The target is a DNA-binding helix-turn-helix protein from Hungatella.

Target sequence: MVYDRAGVAKRIRQRRKELGMSSAEVAGKIGRAVHYYGDIERGTCGMSIETLLDLAHYLDLSVDYILFGQAGEERIDNPDLAYRILKKYDEKTQKEAIEMMKFYLCLRESGKK

Starting minibinder sequence: HLSLEEQREIAKEILIGLRAKSDELMDIEDEAFAKGEEPSEETKKAAAIVNGEILMTVAMIEEIEKKLQ

The predicted pose of the binder on its target:
Amino acid sequence: MVYDRAGVAKRIRQRRKELGMSSAEVAGKIGRAVHYYGDIERGTCGMSIETLLDLAHYLDLSVDYILFGQAGEERIDNPDLAYRILKKYDEKTQKEAIEMMKFYLCLRESGKK
Amino acid sequence: HLSLEEQREIAKEILIGLRAKSDELMDIEDEAFAKGEEPSEETKKAAAIVNGEILMTVAMIEEIEKKLQ
Repeated sequence: MVYDRAGVAKRIRQRRKELGMSSAEVAGKIGRAVHYYGDIERGTCGMSIETLLDLAHYLDLSVDYILFGQAGEERIDNPDLAYRILKKYDEKTQKEAIEMMKFYLCLRESGKK
Repeated sequence: HLSLEEQREIAKEILIGLRAKSDELMDIEDEAFAKGEEPSEETKKAAAIVNGEILMTVAMIEEIEKKLQ
């Protein structure tokens, strides 16, 4: 994964708009000047780790999503990937999806031999 | 004579308009930055005023909500 400042900036702005917040409101929540926050959303400056953590908290995003987008959260080596996909569905559907996945993996291992 | 609930709802309506104006000004700023320029002084001043009004309106809503608890 490579740091993509423009992608980070775009995801932050998109989330702010989804929450119906102005840039001034987000800047106030994280204790930063509105101009500085605006530069983050334009992708023209970076941010401290402390600012990143504050944005993750107040925008209700994972740090992984902010830094890497959906690809970072949907990486196959992400231990939370299956949970994040499955929690969108009801419990019955979750169980069915898990059983299909188990069945497929069993077939793959059998065919490999 | 407006109730606290009525004051809150009016403030929320004002806030919607202020947020839309702030986004409009931010779009203007983005256009300037895309050209490698600074936003005009009029745009910067208008944005500062609107952003200040937003923060004041948010604080007012928060105060009203404390009283309604």

Every structure and binding outcome here is computed, not measured.

## Variant 1

We begin with four binder mutations: methionine 26 to lysine, phenylalanine 33 to tyrosine, asparagine 51 to methionine and isoleucine 54 to histidine. On the target, the original methionine touches Arg13, Ser23 and Glu41; the phenylalanine, Arg42; the asparagine, Ala24; and the isoleucine, Ser22 and Glu25.

This variant loses much predicted affinity against the starting design, our first reference. It has no reliable bound structure, so we cannot single out a cause.

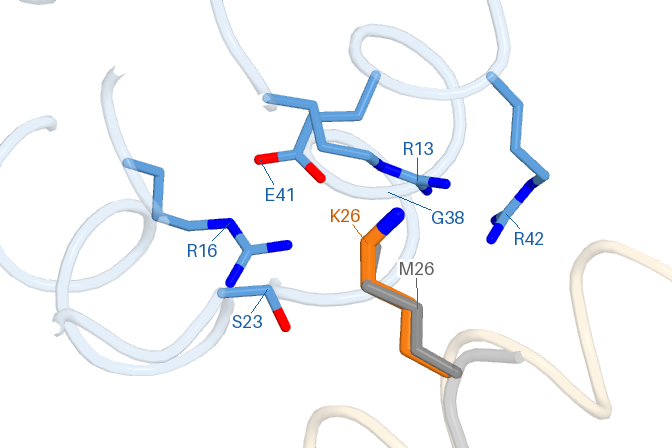
Methionine 26 to lysine, overlaid on the reference pose, with the old side chain gray, the new orange, and target residues including Arg13 and Glu41 blue. Here and below, any dashes link polar atoms that lie close in one sampled model; the text counts only contacts that most of the models share.

## Variant 2

Next come aspartate 30 to isoleucine and glutamate 31 to alanine. The aspartate forms salt bridges with target Arg13 and Arg42; the glutamate has no lasting contact.

By the model's reckoning, this is a stronger binder, and it becomes the reference. Binder Ile30 rests against both arginines, perhaps suiting the hydrocarbon stretches behind their charged tips. Binder Arg19 and Asp23 also gain contacts, while Met26 leaves target Ser23. Neither mutation can take sole credit.

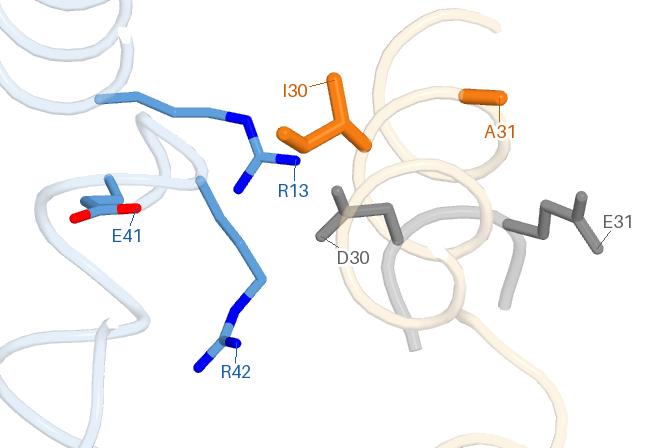
Aspartate 30 to isoleucine and glutamate 31 to alanine, with target Arg13, Glu41 and Arg42.

## Variant 3

Binder Leu55, on the second helix, touches target Ala24. Here we assess leucine 55 to phenylalanine, and predicted binding is far weaker than the reference's.

The ring keeps that contact and also reaches target Val34, so the contacts don't explain the loss. It may simply be too bulky. Leucine stays.

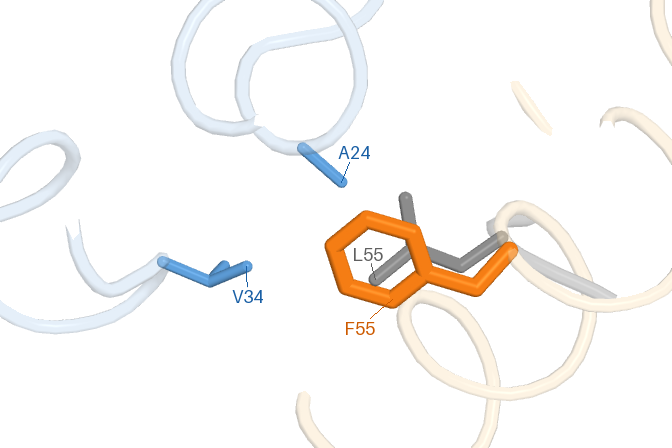
Leucine 55 to phenylalanine, with target Ala24 and Val34.

## Variant 4

Now take leucine 15 to phenylalanine, aspartate 23 to asparagine, aspartate 27 to glutamate and glutamate 29 to lysine. The leucine grazes target Glu25. Both aspartates pair with target Arg13, the first also with Arg16, and the glutamate with Arg42.

Predicted affinity falls sharply, and the binder cannot be placed reliably. Removing negative charge and adding a lysine opposite arginines plausibly hurts.

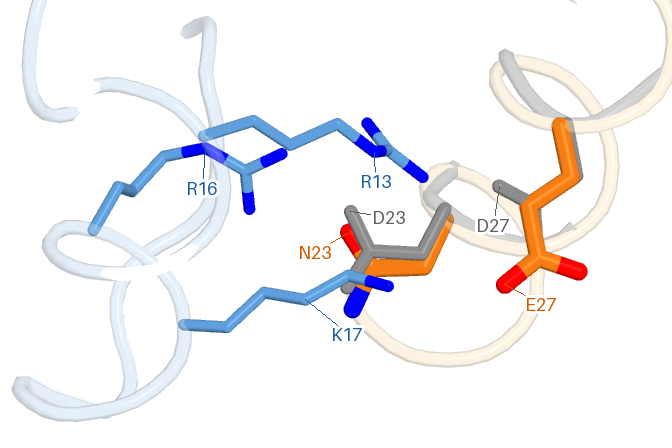
Aspartate 23 to asparagine and aspartate 27 to glutamate, overlaid near target Arg13, Arg16 and Lys17.

## Variant 5

This variant combines glutamate 29 to arginine with valine 58 to leucine. The glutamate pairs with target Arg42; the valine touches target Glu25.

The model finds a far weaker binder, with no dependable structure. Repulsion between arginines is a reasonable guess, though the larger leucine could contribute.

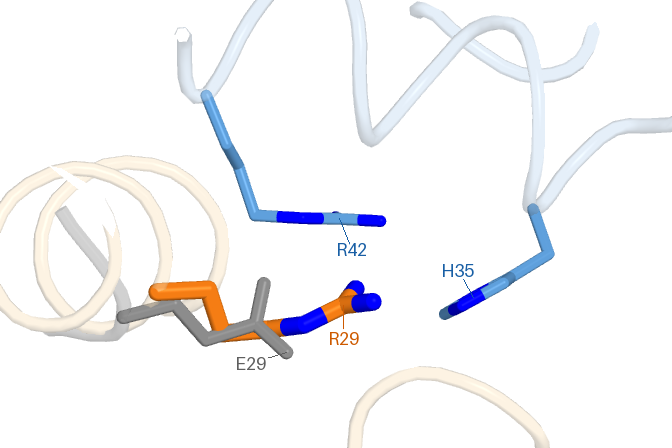
Glutamate 29 to arginine, overlaid near target His35 and Arg42.

## Variant 6

Binder Met26 lies against target Arg13 and Glu41. It is methionine 26 to glutamate that we assess, and computed binding is far weaker than the reference's.

The new contacts are uncertain. A flexible, uncharged chain probably suits this spot between opposite charges, whereas an acid could repel target Glu41.

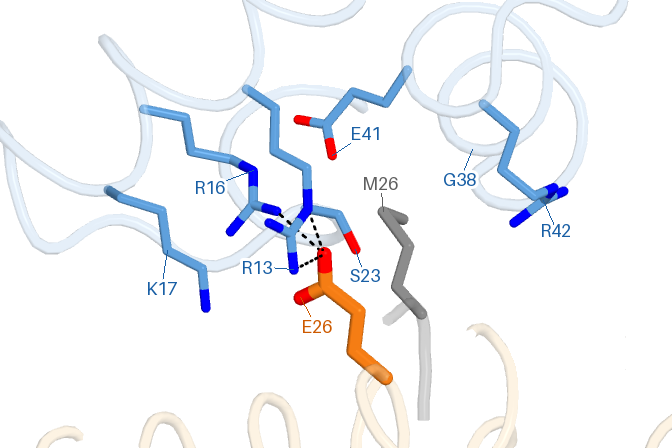
Methionine 26 to glutamate, with target residues including Arg13, Glu41 and Arg42.

## Variant 7

Here we have leucine 15 to asparagine, arginine 19 to threonine, methionine 26 to isoleucine and aspartate 27 to glutamate. The arginine hydrogen-bonds to the backbone of target Gly20 and pairs with Glu25, which the leucine grazes. The methionine and aspartate both meet target Arg13.

The variant loses much of its predicted affinity and has no clear placement. Threonine is probably too short to replace arginine, although the other mutations may matter too.

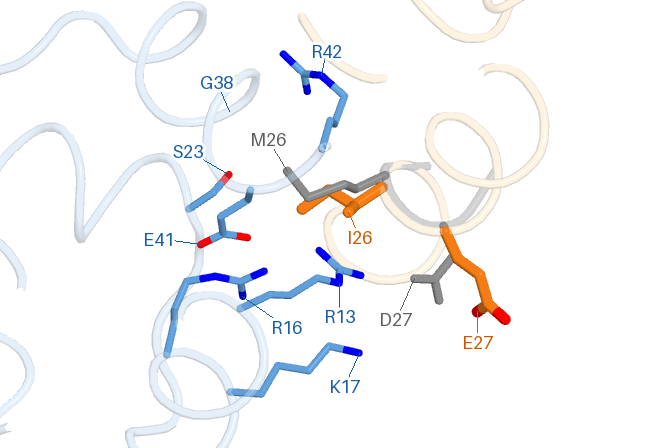
Methionine 26 to isoleucine and aspartate 27 to glutamate, overlaid near target Arg13, Lys17 and Glu41.

## Variant 8

Consider asparagine 51 to aspartate, at a position touching target Ala24 and Val34. By the model's reckoning, this binds more strongly, and it becomes the reference.

The contacts are unchanged, so they offer no explanation. Extra negative charge may suit the arginine-rich site, though Asp51 makes no salt bridge to it.

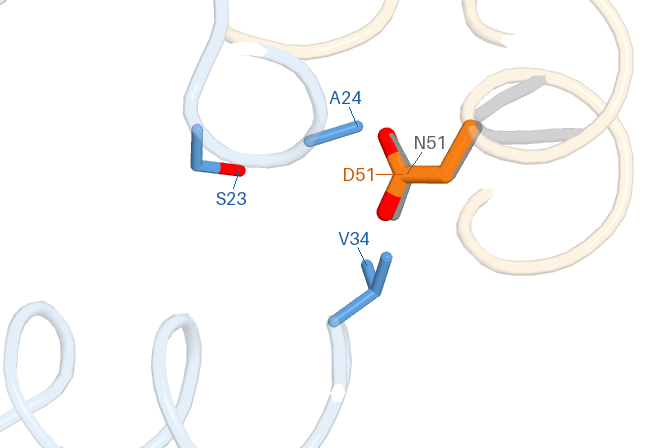
Asparagine 51 to aspartate, with target Ser23, Ala24 and Val34.

## Variant 9

Now aspartate 51 to asparagine comes with methionine 56 to glutamate. The aspartate touches target Ala24 and Val34; the methionine has no steady partner on the target.

Assessed against the reference, predicted binding is weaker, although neither position changes its contacts. Undoing the previous gain could account for this, leaving the glutamate's role unknown.

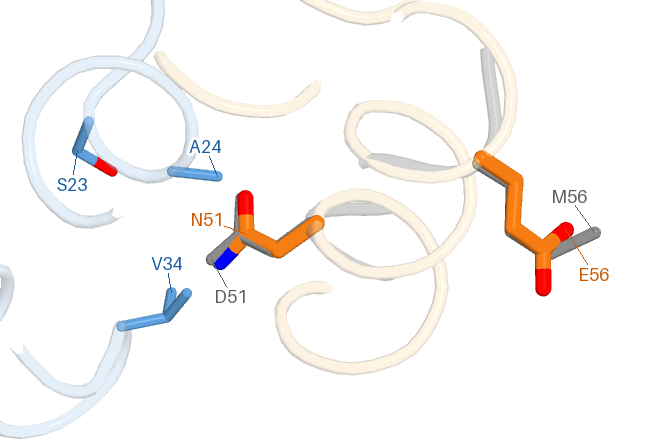
Aspartate 51 to asparagine and methionine 56 to glutamate, with target Ser23, Ala24 and Val34.

## Variant 10

The mutations are arginine 19 to asparagine, serine 22 to tyrosine, glutamate 29 to phenylalanine and isoleucine 54 to asparagine. The arginine and isoleucine both meet target Ser22 and Glu25. The binder's serine brushes target Ser23, and its glutamate pairs with target Arg42.

Modelled affinity drops steeply, leaving no trustworthy structure. Giving up salt bridges and nonpolar packing together is a likely cause.

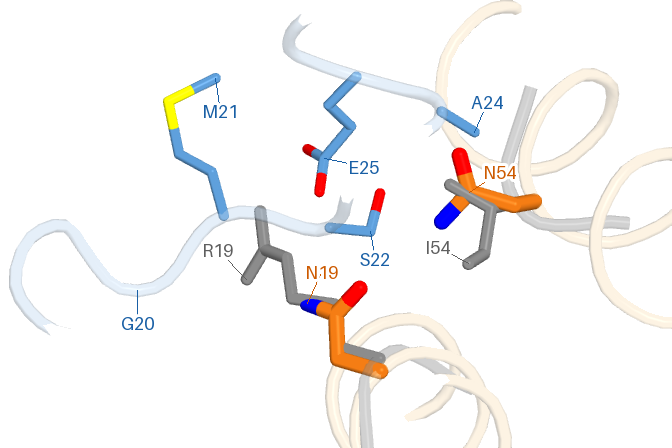
Arginine 19 to asparagine and isoleucine 54 to asparagine, overlaid near target Gly20, Ser22 and Glu25.

## Variant 11

Next are arginine 19 to histidine, aspartate 23 to serine, aspartate 27 to glutamine and glutamate 29 to asparagine. Between them, the originals form salt bridges with target Glu25, Arg13, Arg16 and Arg42.

The model judges this a far weaker binder and cannot position it with confidence. These largely neutral replacements presumably erase too much charge complementarity.

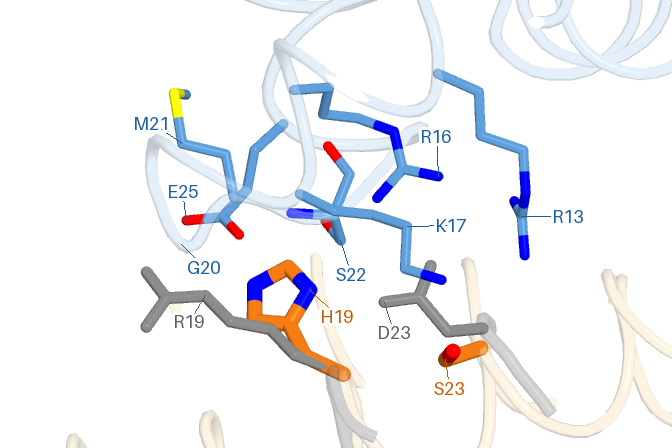
Arginine 19 to histidine and aspartate 23 to serine, overlaid near target Arg13, Arg16 and Glu25.

## Variant 12

Binder Glu29 lies along target Arg42 and forms a salt bridge with it. We assess glutamate 29 to aspartate, and predicted binding is weaker than the reference's.

Both interactions survive. Perhaps glutamate's extra carbon allows better geometry, but the contacts alone don't show it.

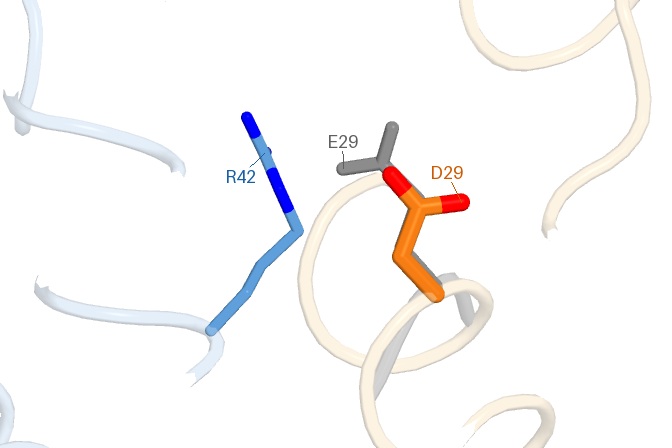
Glutamate 29 to aspartate, with target Arg42.

## Variant 13

Glutamate 29 to aspartate returns, with serine 22 to asparagine, isoleucine 30 to methionine and isoleucine 54 to leucine. In that order, the originals meet target Arg42; Ser23, faintly; Arg13 and Arg42; and Ser22 and Glu25.

The variant loses predicted affinity heavily, and its contacts are unresolved. The shorter acid was unfavorable alone, and reshaping the isoleucine positions may add to the cost.

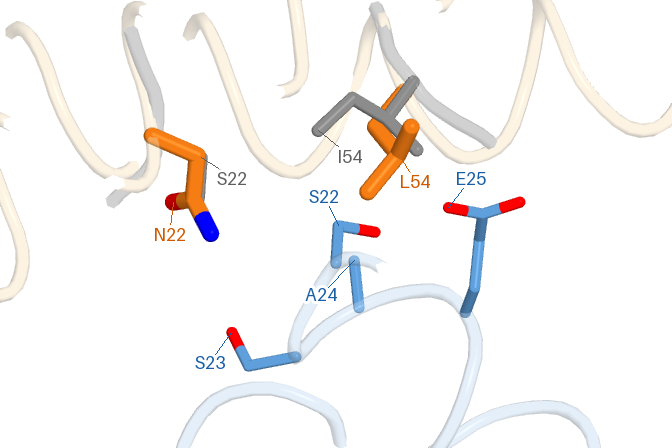
Isoleucine 54 to leucine and serine 22 to asparagine, overlaid near target Ser22, Ser23 and Glu25.

## Variant 14

Lysine 21 to arginine changes a residue without persistent target contact. By the model's reckoning, this binds about as well as the reference.

The arginine finds no steady partner either, which probably explains the result. We keep lysine.

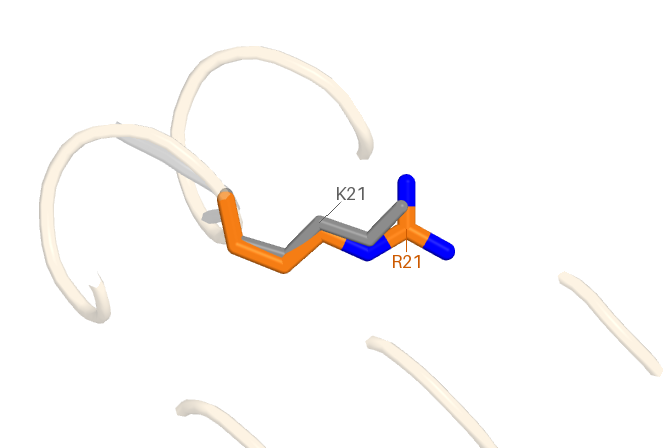
Lysine 21 to arginine, with no target residue near enough to draw.

## Variant 15

Now we take aspartate 23 to glutamine and aspartate 27 to tryptophan. Both acids pair with target Arg13, and the first also meets Arg16 and Lys17.

Assessed against the reference, computed binding is far weaker, with no convincing placement. Lost charge or added bulk beside this basic patch could be responsible.

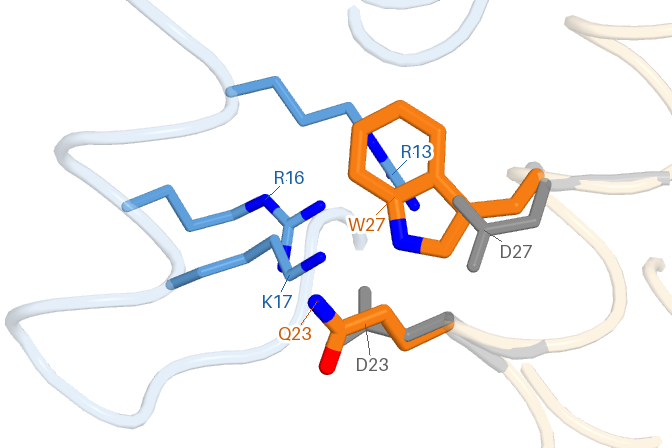
Aspartate 23 to glutamine and aspartate 27 to tryptophan, overlaid near target Arg13, Arg16 and Lys17.

## Variant 16

Methionine 26 to aspartate replaces a side chain now touching target Arg13, Glu41 and Arg42. The variant loses a great deal of predicted affinity.

No reliable structure emerges. As with glutamate here, the likely trouble is exchanging nonpolar packing for an acid beside target Glu41.

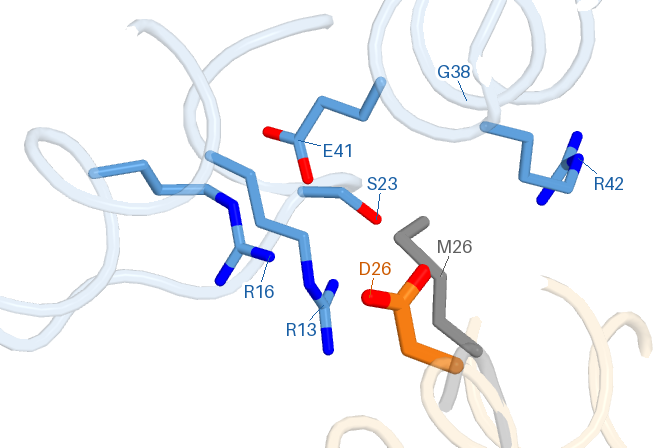
Methionine 26 to aspartate, overlaid near target Arg13, Glu41 and Arg42.

## Variant 17

Here are aspartate 23 to asparagine, phenylalanine 33 to tyrosine, methionine 56 to alanine and lysine 66 to arginine. The aspartate meets target Arg13, Arg16 and Lys17, and the phenylalanine target Arg42 and Thr44. The others lack steady contacts.

The model finds a stronger binder, which becomes the reference. Binder Asn23 hydrogen-bonds to target Arg16 and still touches Lys17, while the tyrosine keeps the old ring's partners. Binder Asp27 switches its salt bridge from target Arg13 to Lys17, and binder Met26 leaves Arg13 too.

This rearrangement may help, but no mutation is isolated. Notice that the asparagine and tyrosine each appeared earlier in a losing combination.

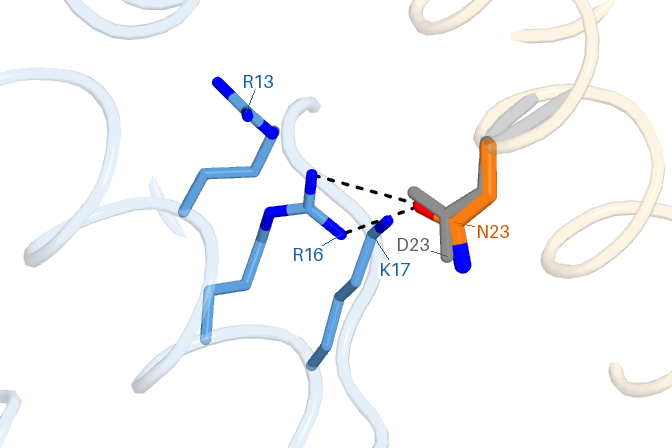
Aspartate 23 to asparagine, with target Arg13, Arg16 and Lys17.

## Variant 18

Take arginine 19 to tyrosine, glutamate 29 to tryptophan, isoleucine 30 to glutamate and isoleucine 54 to histidine. In order, the originals meet target Gly20 and Glu25; Arg42; Arg13 and Arg42; and Ser22 and Glu25.

When we assess this variant, predicted binding is far weaker, and its placement uncertain. It probably sacrifices too much charge pairing and packing at once.

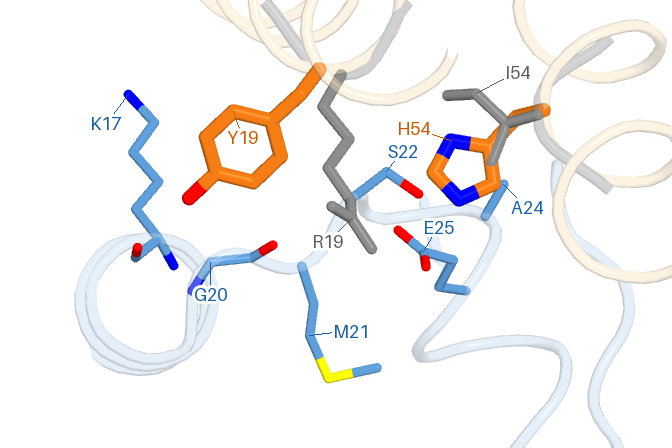
Arginine 19 to tyrosine and isoleucine 54 to histidine, overlaid near target Gly20, Ser22 and Glu25.

## What this target wants

The best design is variant 17, which also carries the mutations of variants 2 and 8. It is predicted to bind far better than the start, with a confidently modelled interface.

Final sequence: HLSLEEQREIAKEILIGLRAKSNELMDIEIAAYAKGEEPSEETKKAAAIVDGEILATVAMIEEIERKLQ

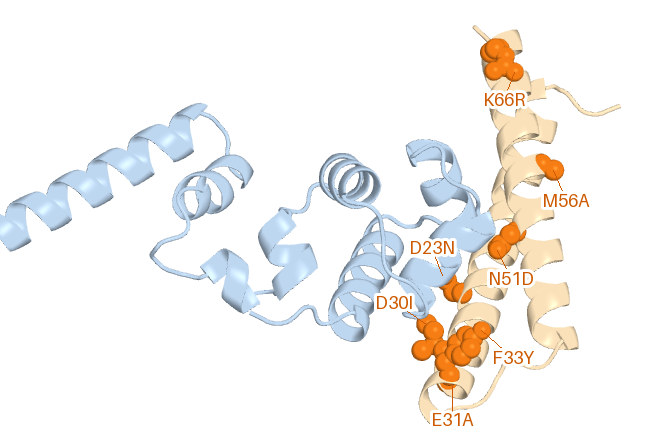
The final complex, with the target pale blue, the binder pale orange, and side chains that differ from the start as orange spheres.

On the binder's first helix, the predictions favor Arg19 against target Gly20 and Glu25, Asp27 against target Lys17, and Glu29, rather than aspartate, against target Arg42. Yet this basic surface also appears to welcome uncharged partners: binder Met26, Ile30 and an aromatic ring at 33 gather around target Arg42, and a neutral asparagine serves at 23.

On the second helix, they favor aspartate at 51 and retain aliphatic Ile54, Leu55 and Val58, over target Ser22, Ala24 and Glu25.

The clearest things to avoid are an acid at binder position 26 and phenylalanine at 55. Replacing Arg19 or Ile54, or putting a positive charge at 29, also looks unfavorable in the predictions, although that evidence comes only from combined mutations.